# Mutating a minibinder against a DUF4367 protein

The target was a DUF4367 domain-containing protein from Caulobacteraceae.

Target sequence: MAAPVAAPPAPPIALNATALAALPFTVVLPAGFQVTSGRPGPDFSVYTVRRGTQPFVMIYTGPASQFPIYSGEIVQAAGRASVVTVEGNQRRAVEHLFQRSTSPGEVHIWVSSLDGADRQIAEQIAQSVDVR

Starting minibinder: HPRIRFPLPIYLRNARWAKEYDPERGAALERIARRIDAVVREYNRARDPARLRALVREINALLKENREILVEVVFLP

Computed backbone of the complex, before any changes:
Amino acid sequence: MAAPVAAPPAPPIALNATALAALPFTVVLPAGFQVTSGRPGPDFSVYTVRRGTQPFVMIYTGPASQFPIYSGEIVQAAGRASVVTVEGNQRRAVEHLFQRSTSPGEVHIWVSSLDGADRQIAEQIAQSVDVR
Amino acid sequence: HPRIRFPLPIYLRNARWAKEYDPERGAALERIARRIDAVVREYNRARDPARLRALVREINALLKENREILVEVVFLP
Repeated sequence: MAAPVAAPPAPPIALNATALAALPFTVVLPAGFQVTSGRPGPDFSVYTVRRGTQPFVMIYTGPASQFPIYSGEIVQAAGRASVVTVEGNQRRAVEHLFQRSTSPGEVHIWVSSLDGADRQIAEQIAQSVDVR
Repeated sequence: HPRIRFPLPIYLRNARWAKEYDPERGAALERIARRIDAVVREYNRARDPARLRALVREINALLKENREILVEVVFLP
């Protein structure tokens, strides 16, 4: 007897203003951008900042991010650890991790794989995230 | 050199959870988590600087692969 196949994922749902206000973080959304929820995990929630179908920024909230902090300079300030890489003569912050004393214990933000102006926008949006 | 503490139980729990939705991706996540754990143990034992750099590169590649797979299960396109 074959094991049941997992149900297809539900379509993403854009968060309205009330839902955004309830998040454990704030984010500055340029015109045309929205936040959608992902599939909730056993003790974590995930969110995508997107324009249309294009993801720009990925956000994890939960007790311990499974998403890596990787090689690059770690810059720490005010409860935020950022991963900074050097590309040519530019320093780019591509991941941010907040540790919180209340639940959720971590908010982890990273940019999607994008190029050019879209990458710059994604980095700005990710930089704008702060914890409540 | 700084040692790494890899939280294998968290990764395995999340792989098991992912199997409920996508058995193939969940199995891959489990295999990757166990491989990361093994490479981290080797990193913590190693002394040679060139070996340490190579092991860090492997750990980061495995963590990136893990993220790409888990994103497909949880972030919904």

All structures and binding effects described here were predicted by computer, and none is an experimental finding.

## V73->W

The V73->W mutant was assessed first, and its predicted binding was stronger than that of the starting design. In helix 3 of the binder, V73 had made a backbone hydrogen bond to target R39. Tryptophan kept that bond and laid its ring against the arginine, which may have helped, although contacts also shifted elsewhere. This mutant became the working design.

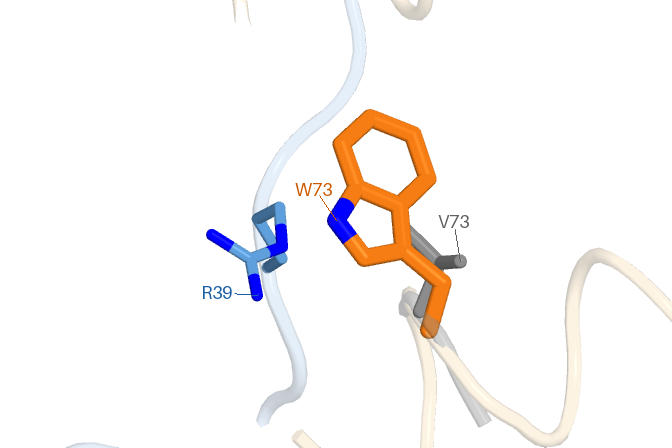
V73->W beside target R39, with the old side chain in gray, the new one in orange and target residues in blue. Throughout, dashed lines are the polar contacts of just the one model drawn; some don't hold up in repeat predictions, and the text doesn't count them.

## I4->K

I4->K: a much worse binder, by prediction. From a loop near the binder's N-terminus, I4 had rested against target I69, whereas lysine found no lasting partner. A flexible, charged side chain was probably a poor substitute in this hydrophobic pairing. I4 was kept.

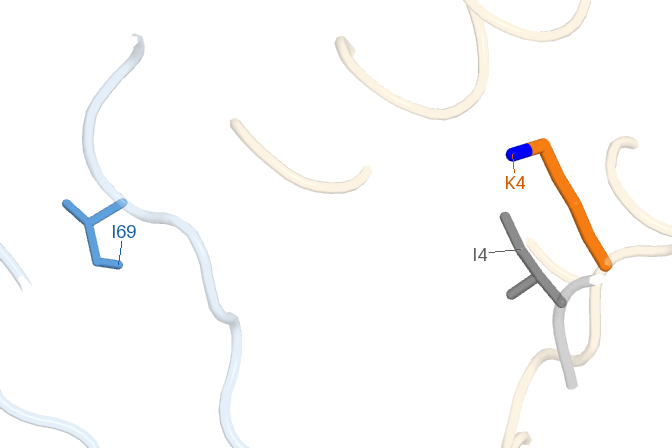
I4->K near target I69.

## N14->R

For complex formation, N14->R brought a large predicted gain. In helix 1, N14 had simply leaned on target F44. Arginine kept that contact, formed a salt bridge with target D43, and hydrogen-bonded to target Y60 and the backbone of P63 and A64. Its long reach and branched, positively charged tip seemed well matched to this cluster of acceptors. The working design now carried R14 and W73.

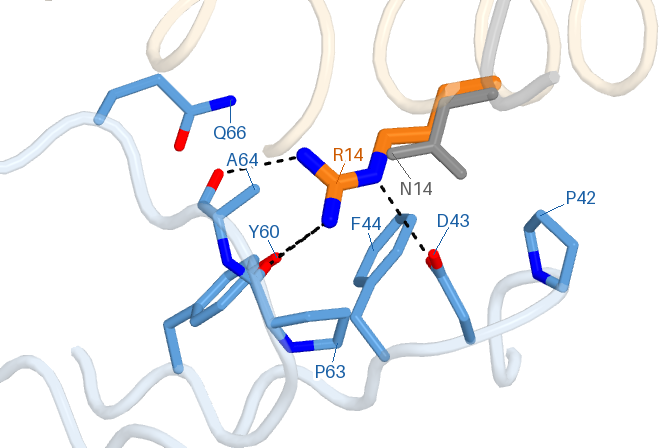
N14->R among target D43, F44, Y60, P63 and A64.

## R67->E

With R67->E, the binder was predicted to hold the target much less firmly. R67, in helix 3, had formed a salt bridge with target E95 while lying against Q66 and W110. Glutamate touched only target Q66 and I69. Reversing the charge removed the bridge and may also have made E95 an unfavorable neighbor. The mutation was dropped.

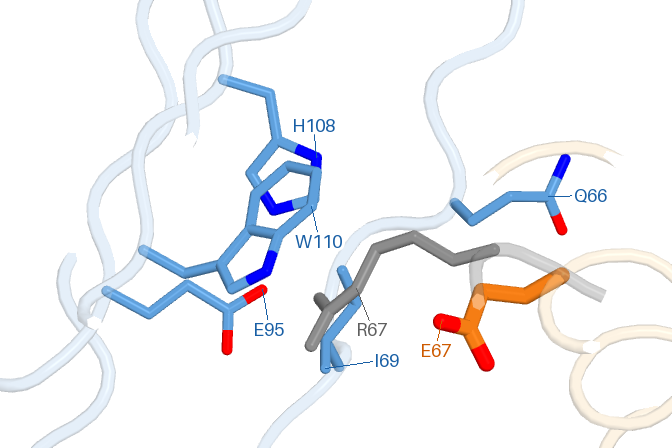
R67->E with target Q66, I69, E95 and W110.

## R67->N

Next came R67->N, whose modelled binding was far weaker than that of the working design. Asparagine reached only target Q66, giving up E95 and W110, and the binder shifted on the target. Since asparagine is neutral, charge repulsion was evidently not needed for a large loss here. R67 stayed.

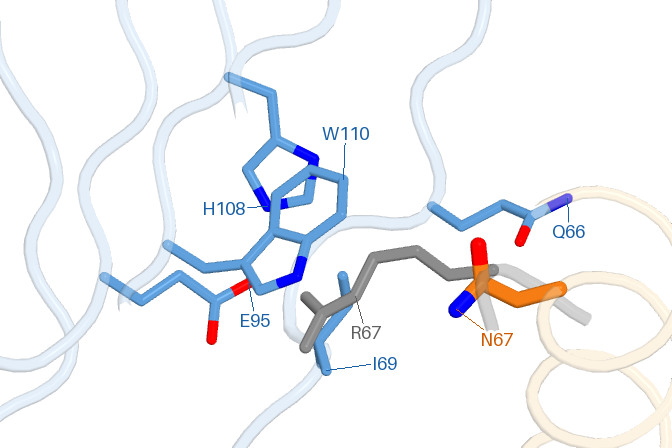
R67->N with target Q66, E95 and W110.

## R67->V

R67->V: a far poorer predicted binder. Valine sat against target Q66 and I69, but lost arginine's links to E95 and W110. Acidic, polar and hydrophobic replacements had now fared alike, suggesting that the position needed length and positive charge. The working design was unchanged.

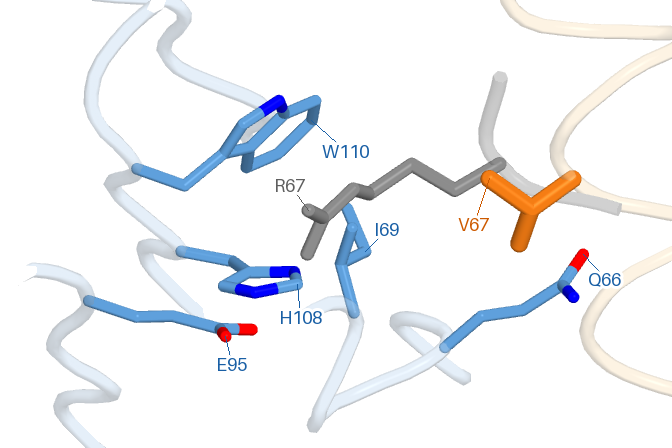
R67->V with target Q66, I69, E95 and W110.

## R14->H

The computed consequence of R14->H for complex formation was a loss. Histidine met target P42 and F44 and hydrogen-bonded to D43, but the salt bridge disappeared, as did the bonds to Y60 and the P63 and A64 backbone. This shorter, usually neutral residue apparently could not span the site. R14 was retained.

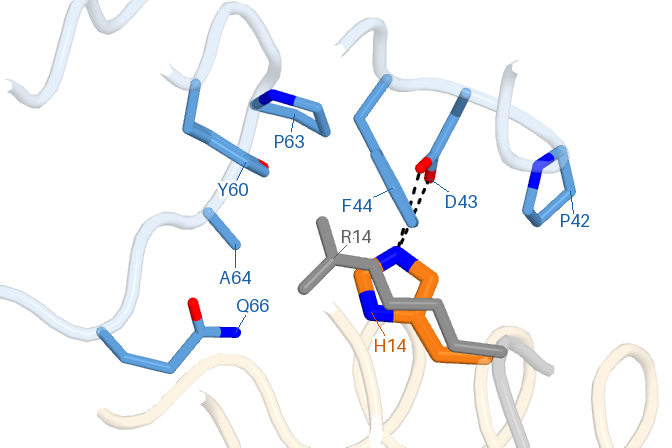
R14->H among target P42, D43, F44, Y60, P63 and A64.

## P7->A and R14->A

With P7->A and R14->A together, the binder was expected to hold the target less firmly. Binder loop residue P7 had rested on target A64, which alanine only grazed. At position 14, alanine lost arginine's whole polar network and just brushed target P42 and F44. That was a plausible cause, but the two effects could not be separated. Neither mutation was kept.

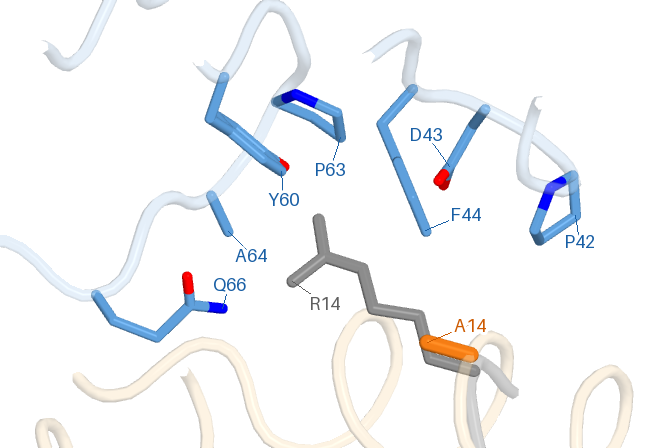
R14->A among target P42, D43, F44, Y60, P63 and A64.

## L63->F and L76->I

The mutant combining L63->F and L76->I had far weaker predicted binding than the working design. In helix 3, phenylalanine touched target Q66 as leucine had. In the binder's C-terminal loop, I76 exchanged a backbone hydrogen bond to target R39 for one to R50 and settled against P9 and G38. Elsewhere, binder R13 lost its salt bridge with target D43, and W73 left target R39. The contacts did not reveal which mutation was responsible, and both were discarded.

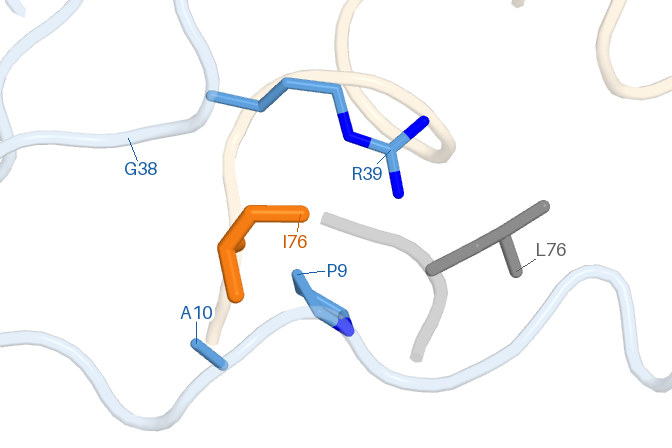
L76->I near target P9, A10, G38 and R39, with the old binder laid onto the new pose.

## R14->E

R14->E: a worse binder in the model. Glutamate still touched target F44, but it put a negative charge beside D43 and lost arginine's hydrogen bonds. Because the neutral replacements had also fallen short, the missing network probably mattered alongside any repulsion. R14 remained.

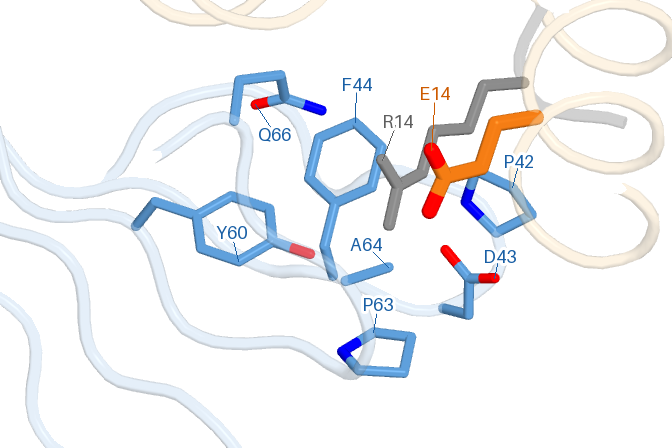
R14->E among target D43, F44, Y60, P63 and A64.

## W73->E

For complex formation, W73->E made essentially no predicted difference. Tryptophan had lain against target R39, while glutamate engaged it through a salt bridge and a backbone hydrogen bond. An aromatic ring and an acid can both partner arginine, and here they seemed interchangeable. The working design kept W73.

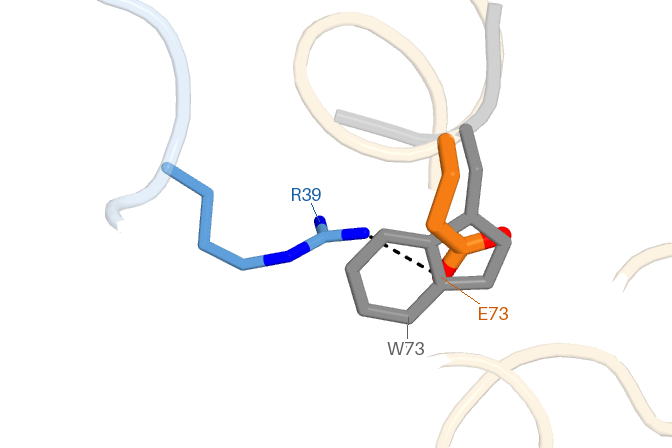
W73->E beside target R39.

## W17->V

With W17->V, the modelled binder held the target less firmly. From helix 1, W17 had covered target R39, G41, P42 and F44, whereas valine reached only P42. Being hydrophobic was apparently not enough, and the breadth of the ring likely mattered along this loop. W17 was preserved.

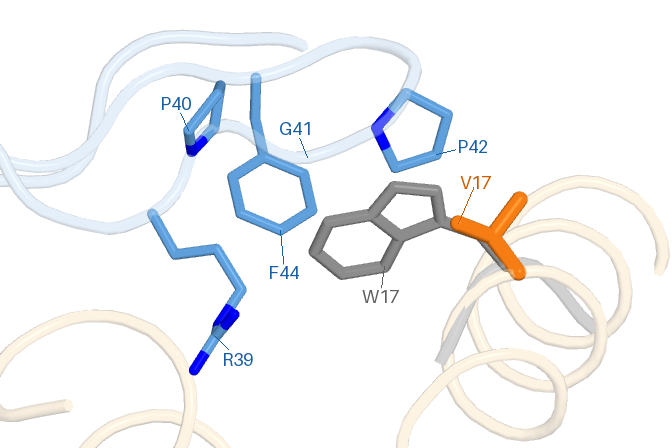
W17->V against target R39, G41, P42 and F44.

## W73->V and F75->N

The next mutant paired W73->V with F75->N, and its computed binding was stronger than that of the working design. Restoring valine removed the ring contact with target R39, leaving a backbone hydrogen bond. At the end of helix 3, F75 had contacted target S37, G38, V46, Y47, T48 and M58, while asparagine merely skimmed P11, P12, G38, T48 and R50.

Binder R13 and R14 gained contact with target P42, and Y21 with target R39, but the contacts offered no clear explanation for a gain after so much packing was lost. Neither mutation could be credited alone. Both entered the working design, joining R14.

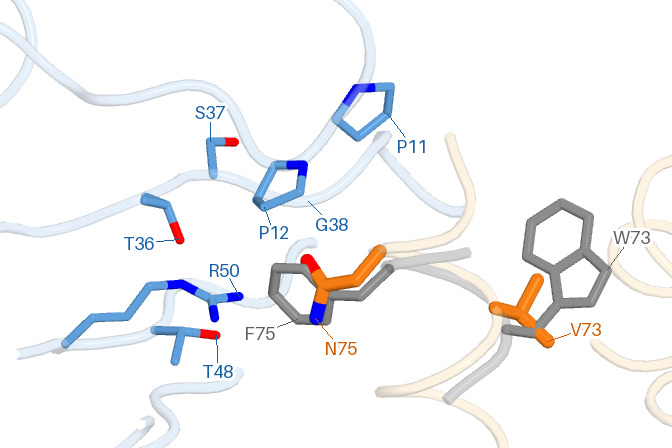
F75->N and W73->V, with target P11, P12, S37, G38, T48 and R50.

## V56->Y

V56->Y: a worse predicted binder. In helix 3, V56 had nestled against target I69. Tyrosine, though larger, made only glancing contact with target I69 and Y70, and binder I4 also lost its hold on I69. The ring may have been too bulky for this small hydrophobic cluster. V56 stayed.

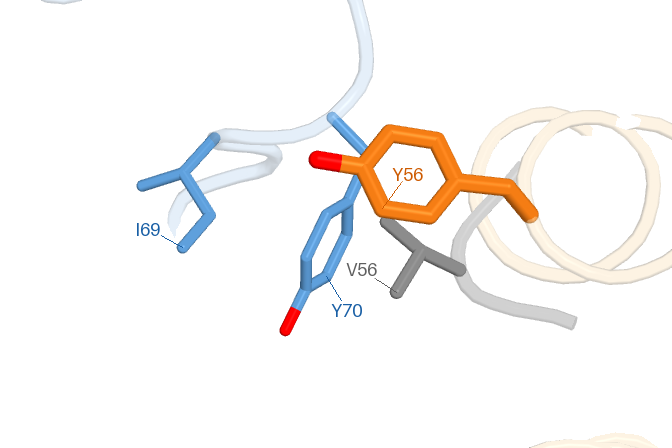
V56->Y near target I69 and Y70.

## R13->L and L63->M

Together, R13->L and L63->M had no appreciable predicted effect on complex formation. In helix 1, leucine touched target P42 as R13 had, and methionine took over L63's contact with target Q66. R13 had already lost its salt bridge in the working design, so its charge may have been contributing little. The pair was not adopted.

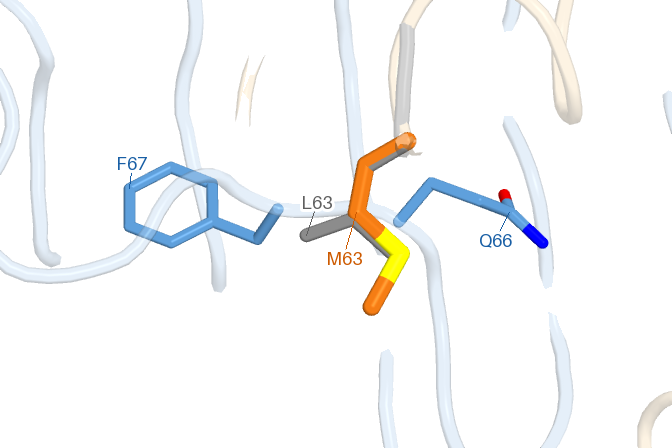
L63->M near target Q66 and F67.

## N66->T and R67->K

With N66->T and R67->K, the binder was predicted to hold the target about as firmly as before. In helix 3, threonine preserved N66's contact with target Q66. Lysine no longer touched target H108, as R67 had, but kept Q66, W110 and the salt bridge to E95. This supported the idea that a long, positive side chain was what position 67 required. The working design was left as it was.

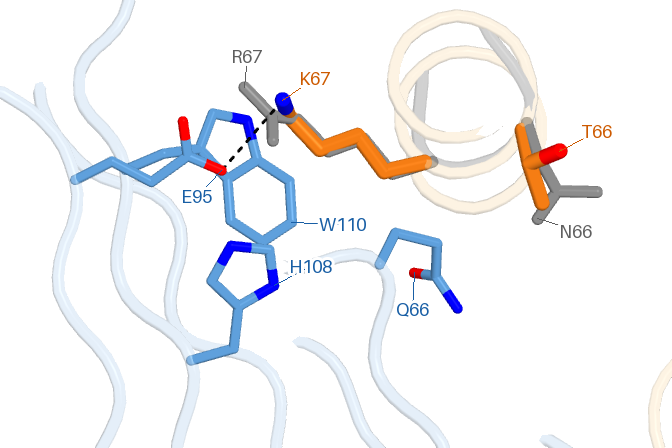
R67->K and N66->T with target Q66, E95, H108 and W110.

## V56->F

The V56->F mutant followed, with weaker modelled binding than the working design. Phenylalanine lay against target Y70 instead of I69, and binder I4 again lost I69. The resemblance to the tyrosine mutant pointed to the bulk of the ring rather than its hydroxyl group. Valine was kept.

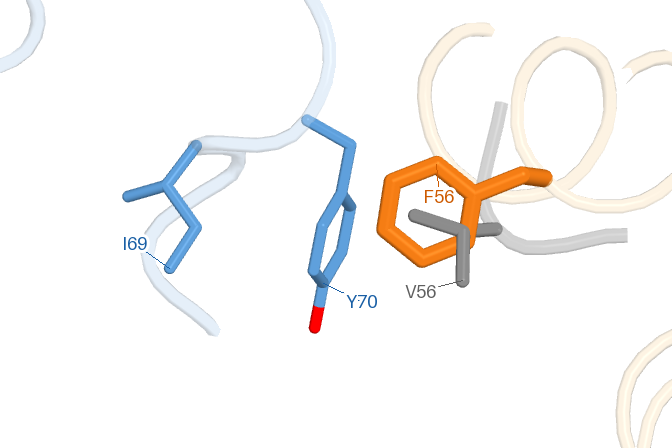
V56->F near target I69 and Y70.

## N66->F

N66->F: no real change in predicted binding. Phenylalanine touched target Q66, just as asparagine had, and found no further partner. Together with the earlier threonine mutant, this suggested a position fairly indifferent to size and polarity. N66 was left in place.

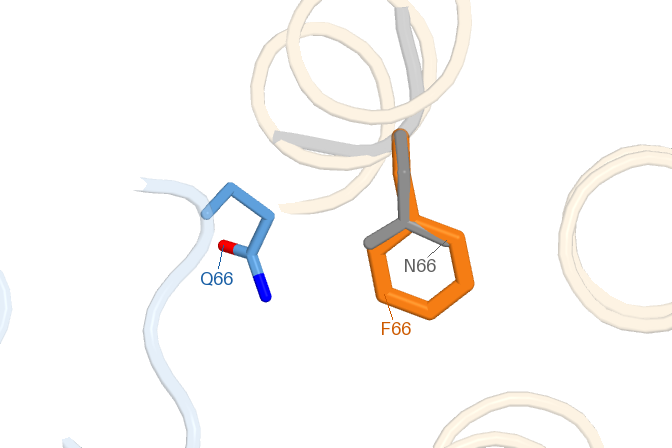
N66->F beside target Q66.

## Y11->F and R67->T

The predicted consequence of Y11->F with R67->T was a loss in complex formation. In helix 1, phenylalanine still met target Q66 but lacked Y11's hydrogen bonds to the backbone of target A64 and S65. Threonine hydrogen-bonded to target Q66 and touched W110, yet lost the E95 salt bridge. Either mutation could have contributed, and neither was carried forward.

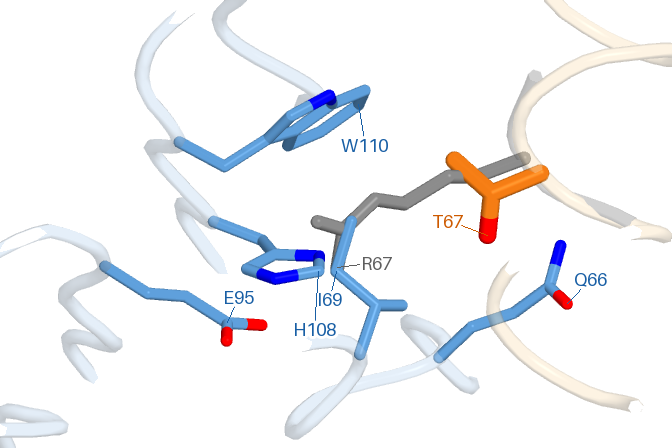
R67->T with target Q66, E95, H108 and W110.

## The final design

The best design overall came from the W73->V and F75->N mutant. With position 73 back to valine, it differed from the start only by N14->R and F75->N. Its predicted binding was far stronger than the starting design's, and its interface was modelled with confidence.

Final sequence: HPRIRFPLPIYLRRARWAKEYDPERGAALERIARRIDAVVREYNRARDPARLRALVREINALLKENREILVEVVNLP

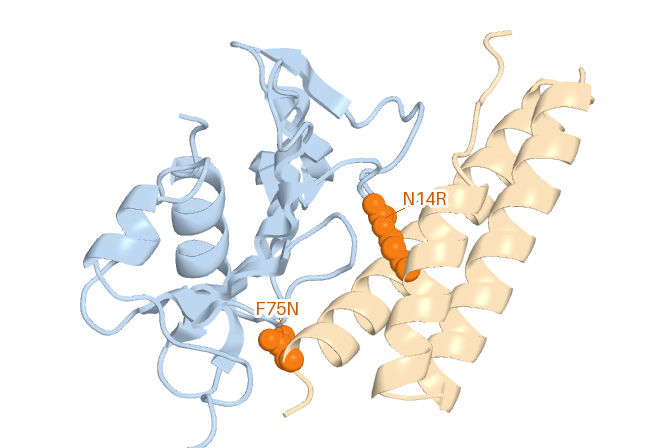
The final complex, with the target in pale blue, the binder in pale orange and the side chains that differ from the start as orange spheres.

## What the predictions favored

Above all, the predictions favored two positive charges on the binder. Arginine at position 14 tied target D43 to Y60 and the backbone of P63 and A64. At position 67, a long basic side chain paired with target E95 and lay against W110; arginine served, as did lysine in a double mutant. Every mutant that gave up either charge had weaker predicted binding.

Hydrophobic contacts depended on fit. The predictions favored a broad ring at binder position 17, across the target loop from R39 to F44, and the aliphatic I4 and V56 around target I69. A charge at position 4, an aromatic ring at 56 and a small side chain at 17 were the changes to avoid. Binder Y11 and L76 were prudent to keep, although each was changed only as part of a pair.

There was more freedom at binder position 66, and seemingly at 13. The binder's C-terminal stretch held target R39 through backbone hydrogen bonds, with varied side chains tolerated at 73, and the best predicted design did without an aromatic residue at 75.